# Editing a minibinder against a GAF domain-containing protein

Our target was a GAF domain-containing protein from Planctomycetota, possibly just one domain of it. Its site combined a strand, neighbouring loops and a short helical stretch.

Target sequence: MNPPAPPRYNGAMIERIAAVLRQKKAVQTLIPDLTTELVKIVAADWIRYDLEDQGRLWSRSVKPGAEPQRPGLGEVPRIGSRESEYAKEIEGGFEACLLLGIGETSGRLLLRRRSSAFTEDEMKQLRAVADVLSIGLRARPFEPPPKPRGPFDEEPGAMI

Starting binder, 82 residues: MLRRRKVTMLPIQTDGYLFAAFVVGDRIYVAEVTPETYWRAYRAFRAGSAAEIKRLLNMKPVEGDPEYLKEVGKENEADVEE

The predicted pose of the binder on its target:
Amino acid sequence: MNPPAPPRYNGAMIERIAAVLRQKKAVQTLIPDLTTELVKIVAADWIRYDLEDQGRLWSRSVKPGAEPQRPGLGEVPRIGSRESEYAKEIEGGFEACLLLGIGETSGRLLLRRRSSAFTEDEMKQLRAVADVLSIGLRARPFEPPPKPRGPFDEEPGAMI
Amino acid sequence: MLRRRKVTMLPIQTDGYLFAAFVVGDRIYVAEVTPETYWRAYRAFRAGSAAEIKRLLNMKPVEGDPEYLKEVGKENEADVEE
């Protein structure tokens, strides 16, 4: 087996993620493209994005390389641990957790795979990805639950 | 109906679905909702009526981190009459 070509600086791969994030789309719409670029950097069988904003939690999981499918009724995610970053063995495989958050938006990135432990180099690369995600996802609107409209709007604010 | 409890309510959106989550003490309850049902439950929550919330929703207990969820939903806390 030939050794891989000399490592390219991962800046080019990180820039592809940044390019996805420059699109004017909601977080939910970007996740498949973000995941496609992410797994080129670090292999994973399952990735979950957990975000928090303005008293709301949002979560999306993706199995890379599978055909896009309507998400099933998700189990209610076990969101909202203020966990430290880690890489560890779990039942049935390996898990990595990185925190997403600069300023008021917080969240985490979870990766799982069955093949092998996440290496120190992989965690370093994931930290760089997480930093870019934290910046790029922070400035995006979450889709709030639609509110029923009455004869008059009752909430004060930019809309009323 | 013996007691008023502090309850935190927050929305959780996951994989294209919407859930209403309620935190009572160290316990977490969730129900899958439509947006319309979410806001009806929210009004019942603000009115402090556990009976109406239970009428609207098929809540299930779940595992999680109630202290984190209370922090996320801290601006949506109400006293609810059991």

Every structure and binding effect you will meet here came from computation, with nothing measured.

## 1. Q13E, D15E, G64A

We began on the target's strand. Binder Gln13 paired backbones with target Leu57 and Ser59, and binder Asp15 hydrogen-bonded to target Ser59 and Ser61. The binder's Gly64 had no steady partner.

Computed binding went down sharply, and the mutant could not be placed reliably. With three edits together, the cause remained open.

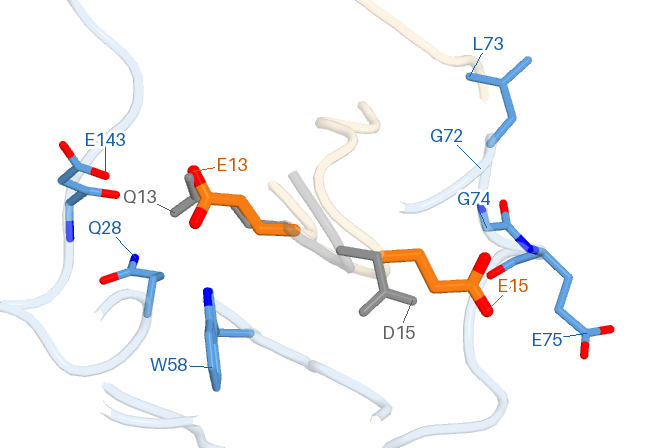
D15E and Q13E overlaid on the earlier pose near target Trp58 and Leu73, with old side chains gray, new ones orange and target residues blue. Here and below, any dashes link polar atoms that lie close in one sampled model; the discussion ignores those that don't recur across predictions.

## 2. L10F, Y17R, F19L

Binder Leu10 touched target Leu57, binder Tyr17 lay against target Arg70 and Pro71, and binder Phe19 met target Val76.

The predicted effect was negative. Binder Phe10 kept its partner, but Arg17 moved to target Leu73 and Leu19 lost steady contact. Removing two rings probably weakened the packing.

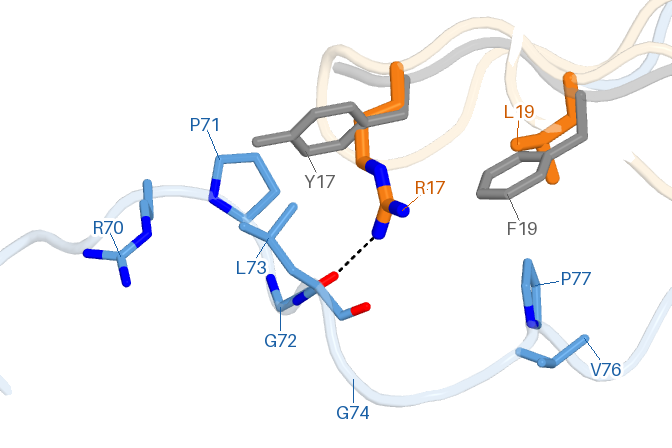
Y17R and F19L beside target Arg70, Pro71, Leu73 and Val76.

## 3. D15E, G64A

This mutant left binder Gln13 alone, changing the binder's unengaged Gly64 and its Asp15, the partner of target Ser61.

It was predicted to bind far worse, with no dependable pose. I suspect glutamate's extra carbon pushed the carboxylate out of hydrogen-bonding position.

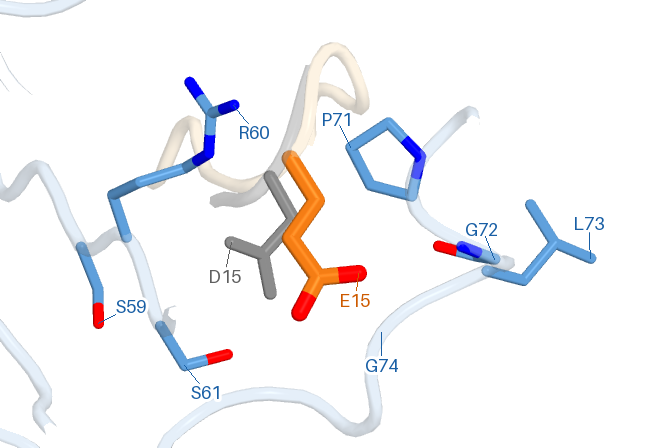
D15E overlaid on the earlier pose near target Ser59, Arg60 and Ser61.

## 4. Y17I, Y68I

Two binder tyrosines became isoleucines: Tyr17, against target Arg70 and Pro71, and Tyr68, against target Gly80 and Arg82.

Computed binding fell steeply, leaving no trustworthy contacts to inspect. Flat rings may fit these surfaces better than branched chains.

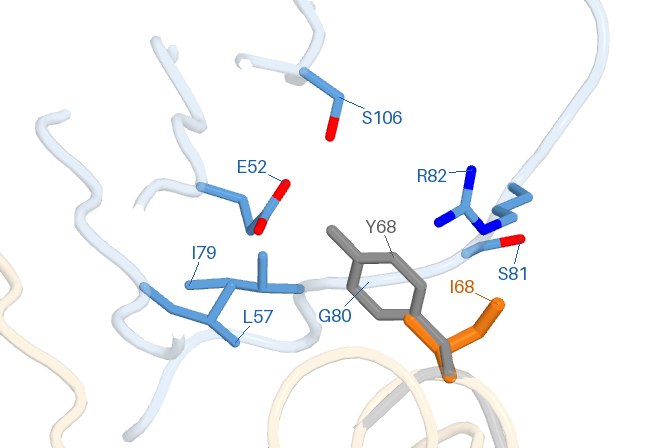
Y68I overlaid on the earlier pose near target Gly80 and Arg82.

## 5. I12R, F19Q, W39Q

Binder Ile12 and Phe19 shared target Val76, with Ile12 also touching target Leu57. Binder Trp39 rested on target Lys147 and Pro148.

The predicted effect was strongly negative, and the placement became uncertain. Putting polar groups against a greasy patch was a plausible cause.

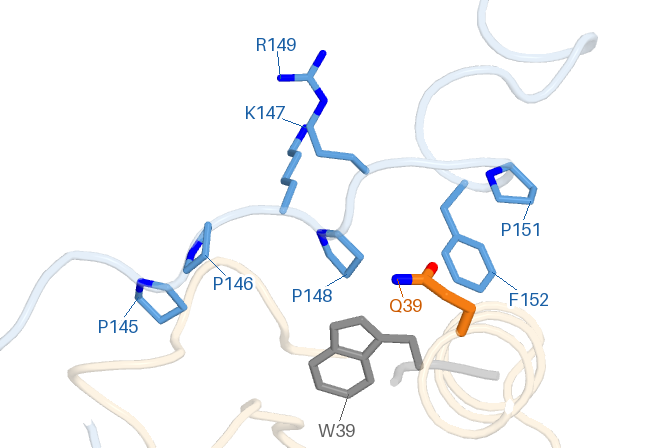
W39Q beside target Lys147, Pro148 and Arg149.

## 6. T14V, D15Q, Y17S, E71N

Binder Thr14, Asp15 and Tyr17 contacted target Ser59, Ser61 and Pro71, respectively, while binder Glu71 grazed target Arg82.

This mutant was predicted to bind much worse, and no convincing complex emerged. Losing the aspartate or the ring could explain that, though neither was isolated.

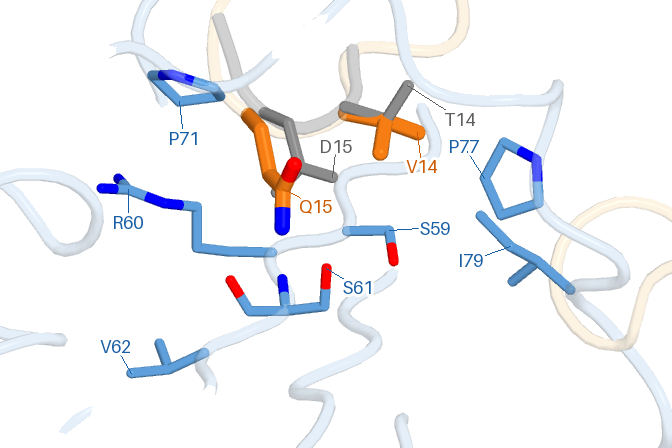
D15Q and T14V overlaid on the earlier pose near target Ser59 and Ser61.

## 7. P11S, T14V, D15F

Binder Pro11, Thr14 and Asp15 lay along the target's strand, from its Arg56 to its Ser61.

Computed binding dropped a long way, without a reliable pose. One likely reason was that phenylalanine cannot supply aspartate's side-chain hydrogen bonds.

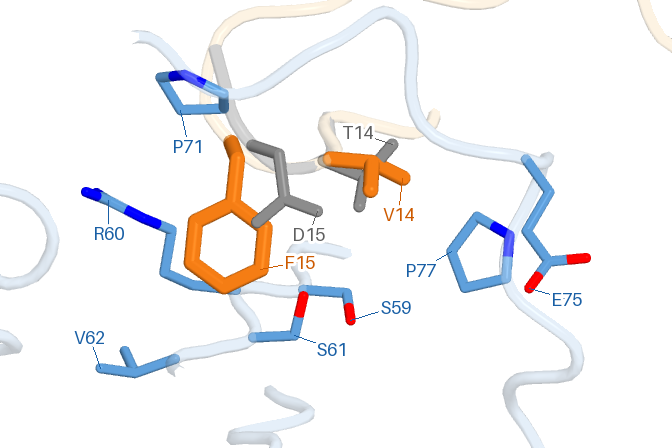
D15F and T14V overlaid on the earlier pose near target Ser59, Ser61 and Pro71.

## 8. D15F, Y17Q

Here the edits replaced binder Asp15, bonded to target Ser61, and binder Tyr17, resting on target Arg70 and Pro71.

The predicted effect was large and negative, with the pose unresolved. Every Asp15 replacement had now fared badly, suggesting a need for its short carboxylate, although each came with other edits.

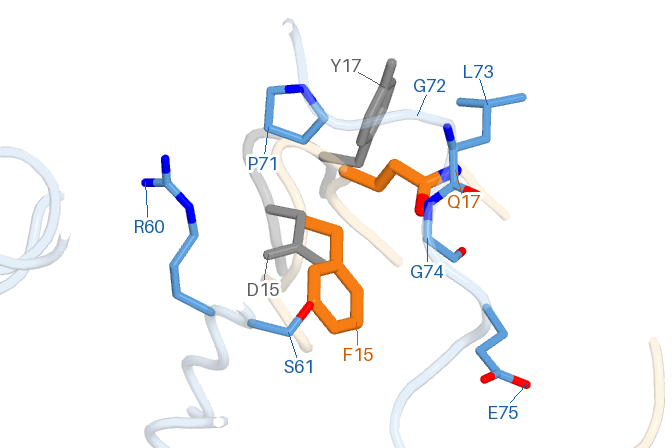
D15F and Y17Q overlaid on the earlier pose near target Ser61 and Pro71.

## 9. L10I, Q13E, Y17F

The starting design was still the incumbent. Its Leu10 touched target Leu57, its Gln13 target Trp58, and its Tyr17 target Arg70 and Pro71.

Computed binding went up, and all three edits were carried forward. Binder Glu13 kept the backbone pairing, adding a salt bridge to target Arg60 and a hydrogen bond to target Trp58. Binder Phe17 preserved the ring's contacts, while Ile10 only brushed the target. The charge pair seems the likeliest contributor, so Q13E was probably not the trouble in mutant 1.

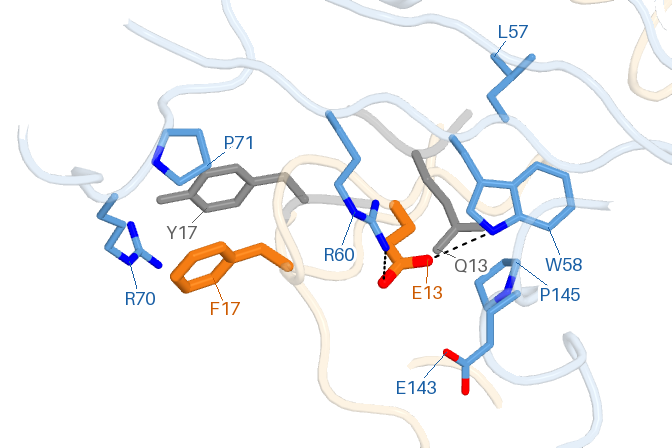
Q13E and Y17F beside target Trp58, Arg60, Arg70 and Pro71.

## 10. W39F, Y68S, V72P

In the new incumbent, binder Trp39 hydrogen-bonded to the backbone of target Arg149. Binder Tyr68 skimmed the target, and binder Val72 sat against target Glu52, Gly55 and Leu57.

The mutant was predicted to bind far worse and had no clear placement. Proline may have disrupted the binder helix carrying positions 68 and 72.

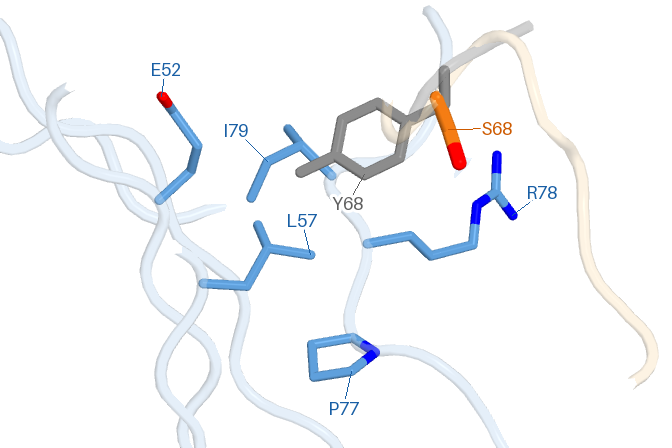
Y68S overlaid on the earlier pose near target Glu52, Leu57 and Ile79.

## 11. P11F, F19L, Y42N, D65E

Binder Pro11 touched target Arg56 and Pro148, and binder Phe19 touched target Leu73. The binder's Tyr42 grazed target Arg149, and its Asp65 had no regular partner.

Computed binding went down heavily, and the pose shifted. Binder Phe11 added a backbone bond to target Gly55, and binder Glu65 a salt bridge to target Arg78, while binder Leu19 and Asn42 made little or no contact. These mixed changes did not explain so large a loss.

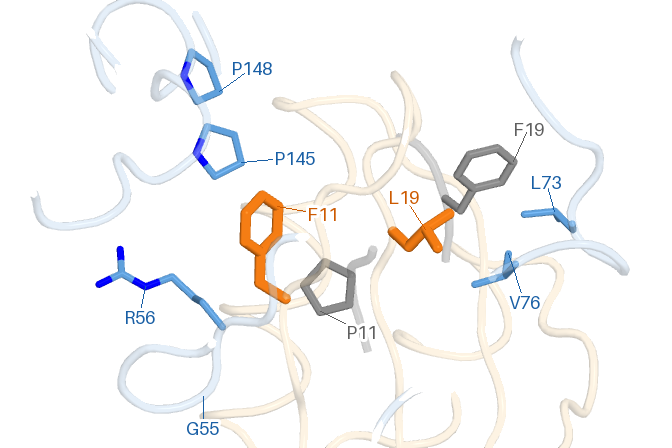
P11F and F19L beside target Gly55, Arg56 and Leu73.

## 12. T14V, G64A

Binder Thr14 hydrogen-bonded to target Ser59 and touched target Pro71; binder Gly64 still lacked a partner.

The predicted effect was positive, making this mutant the incumbent. In a shifted pose, binder Val14 met target Pro71 and Ile79, and binder Ala64 met target Pro77 and Gly80. The backbone of binder Asp65 gained hydrogen bonds to target Gly80 and Ser81. These gains apparently outweighed threonine's lost bond. Notice that both edits had appeared in losing mutants, always alongside an Asp15 replacement.

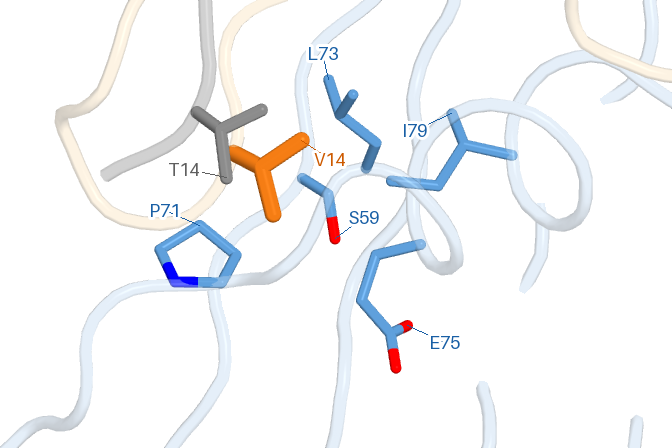
T14V beside target Ser59, Pro71 and Ile79.

## 13. R43I, D65R, L69S

Binder Arg43 lightly touched target Glu154 and Pro156, while binder Asp65 and Leu69 both engaged target Gly80.

Computed binding fell sharply. The binder moved, and although its Ile43 reached target Phe152, its Arg65 lost the backbone bonds and its Ser69 scarcely reached target Gly80. Loosening that patch was probably costly.

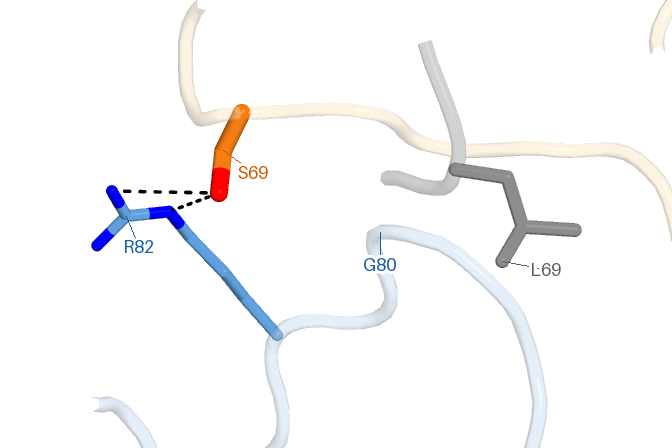
L69S near target Gly80 and Arg82, with the old binder overlaid on the new pose.

## 14. P11L, K60Y

Binder Pro11 lay against target Arg56 and paired backbones with target Leu57. Binder Lys60 touched target Leu73.

The predicted effect was strongly negative, with no credible pose. Proline's rigidity may help position the strand, which would also fit the serine and phenylalanine results, but K60Y could have contributed.

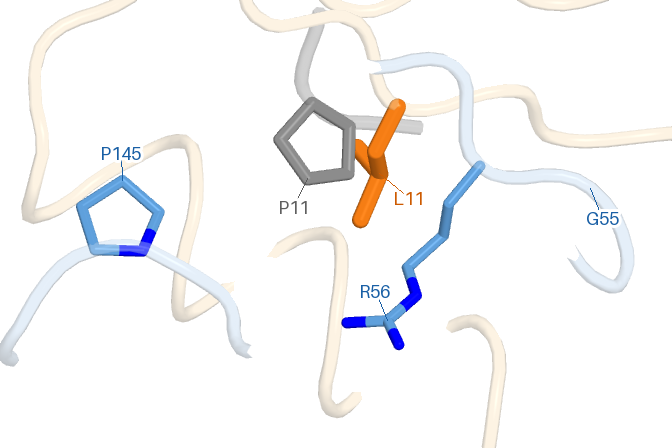
P11L beside target Gly55, Arg56 and Pro145.

## 15. F17I, A64P

Binder Phe17 covered target Arg70 and Pro71, and binder Ala64 nestled against target Pro77 and Gly80.

This pair was predicted to bind much worse, and its contacts could not be assigned. Either losing the ring or constraining the loop with proline might explain it.

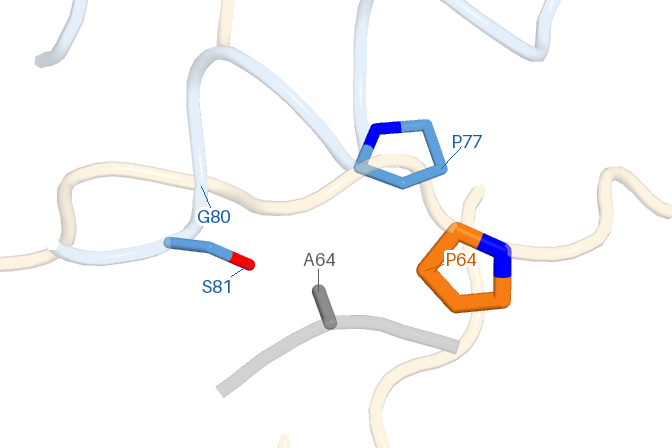
A64P overlaid on the earlier pose near target Pro77, Gly80 and Ser81.

## 16. V14I, F17Y, V30A, W39R

Binder Val14 and Phe17 shared target Pro71. Binder Val30 touched target Leu73 and Val76, and binder Trp39 touched target Lys147 and Pro148.

Computed binding went up, and all four edits entered the incumbent. Binder Ile14 added contact with target Glu75, Tyr17 kept the ring's partners, and Ala30 nearly lost contact. Binder Arg39 lay against target Arg149 despite their like charges. Fuller packing at position 14 may have helped, but no edit was isolated.

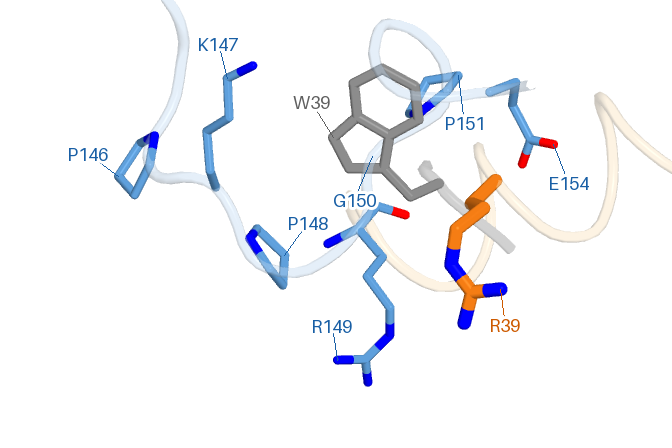
W39R beside target Lys147, Pro148 and Arg149.

## 17. E13M, Y17E, Y68F

Binder Glu13 formed salt bridges with target Arg56 and Arg60, and binder Tyr17 lay on target Arg70 and Pro71. Binder Tyr68 contacted target Leu57 and Gly80 through Arg82.

The predicted effect was severely negative, leaving no reliable pose. Losing the charge pairs and the ring at 17 probably mattered most.

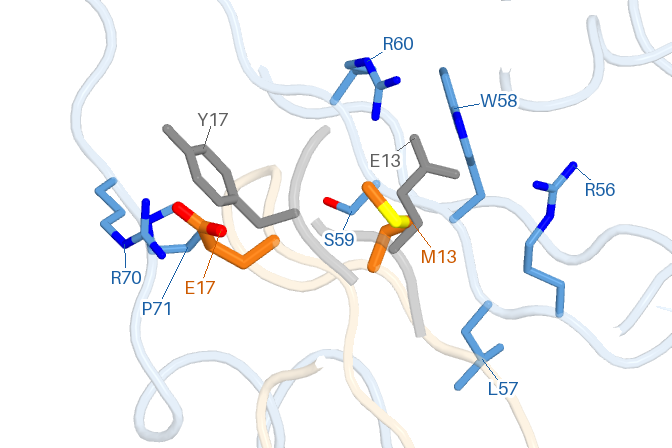
E13M and Y17E overlaid on the earlier pose near target Arg56, Arg60 and Arg70.

## What the predictions favored

Mutant 16 was best overall, predicted to bind far better than the start. It carried L10I, Q13E, T14I, V30A, W39R and G64A.

Final sequence: MLRRRKVTMIPIEIDGYLFAAFVVGDRIYAAEVTPETYRRAYRAFRAGSAAEIKRLLNMKPVEADPEYLKEVGKENEADVEE

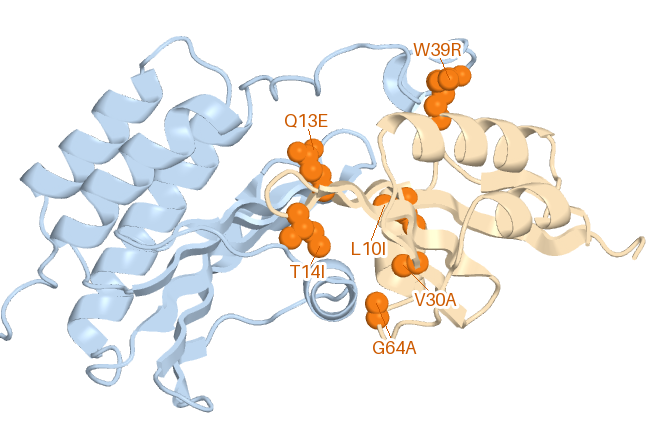
The final complex, with the target pale blue, the binder pale orange and side chains differing from the start as orange spheres.

The predictions favored a binder that paired backbones with the target's strand through positions 11, 13 and 15. Along that stretch they preferred proline at 11, a hydrophobic residue at 12, glutamate at 13 for target Arg56 and Arg60, a branched nonpolar residue at 14, and aspartate at 15 for target Ser61.

They also favored aromatic rings at binder 17 and 19, over target Arg70 through Val76. Binder Ala64, Asp65, Tyr68 and Leu69 formed another patch around target Gly80, with binder Val72 against target Leu57. Binder positions 10, 30 and 39 tolerated some change.

Because edits always came in groups, the cautions are inferences. The predictions disfavored replacing binder Pro11 or Asp15, removing the rings, making hydrophobic contacts polar, and putting proline at 64 or 72.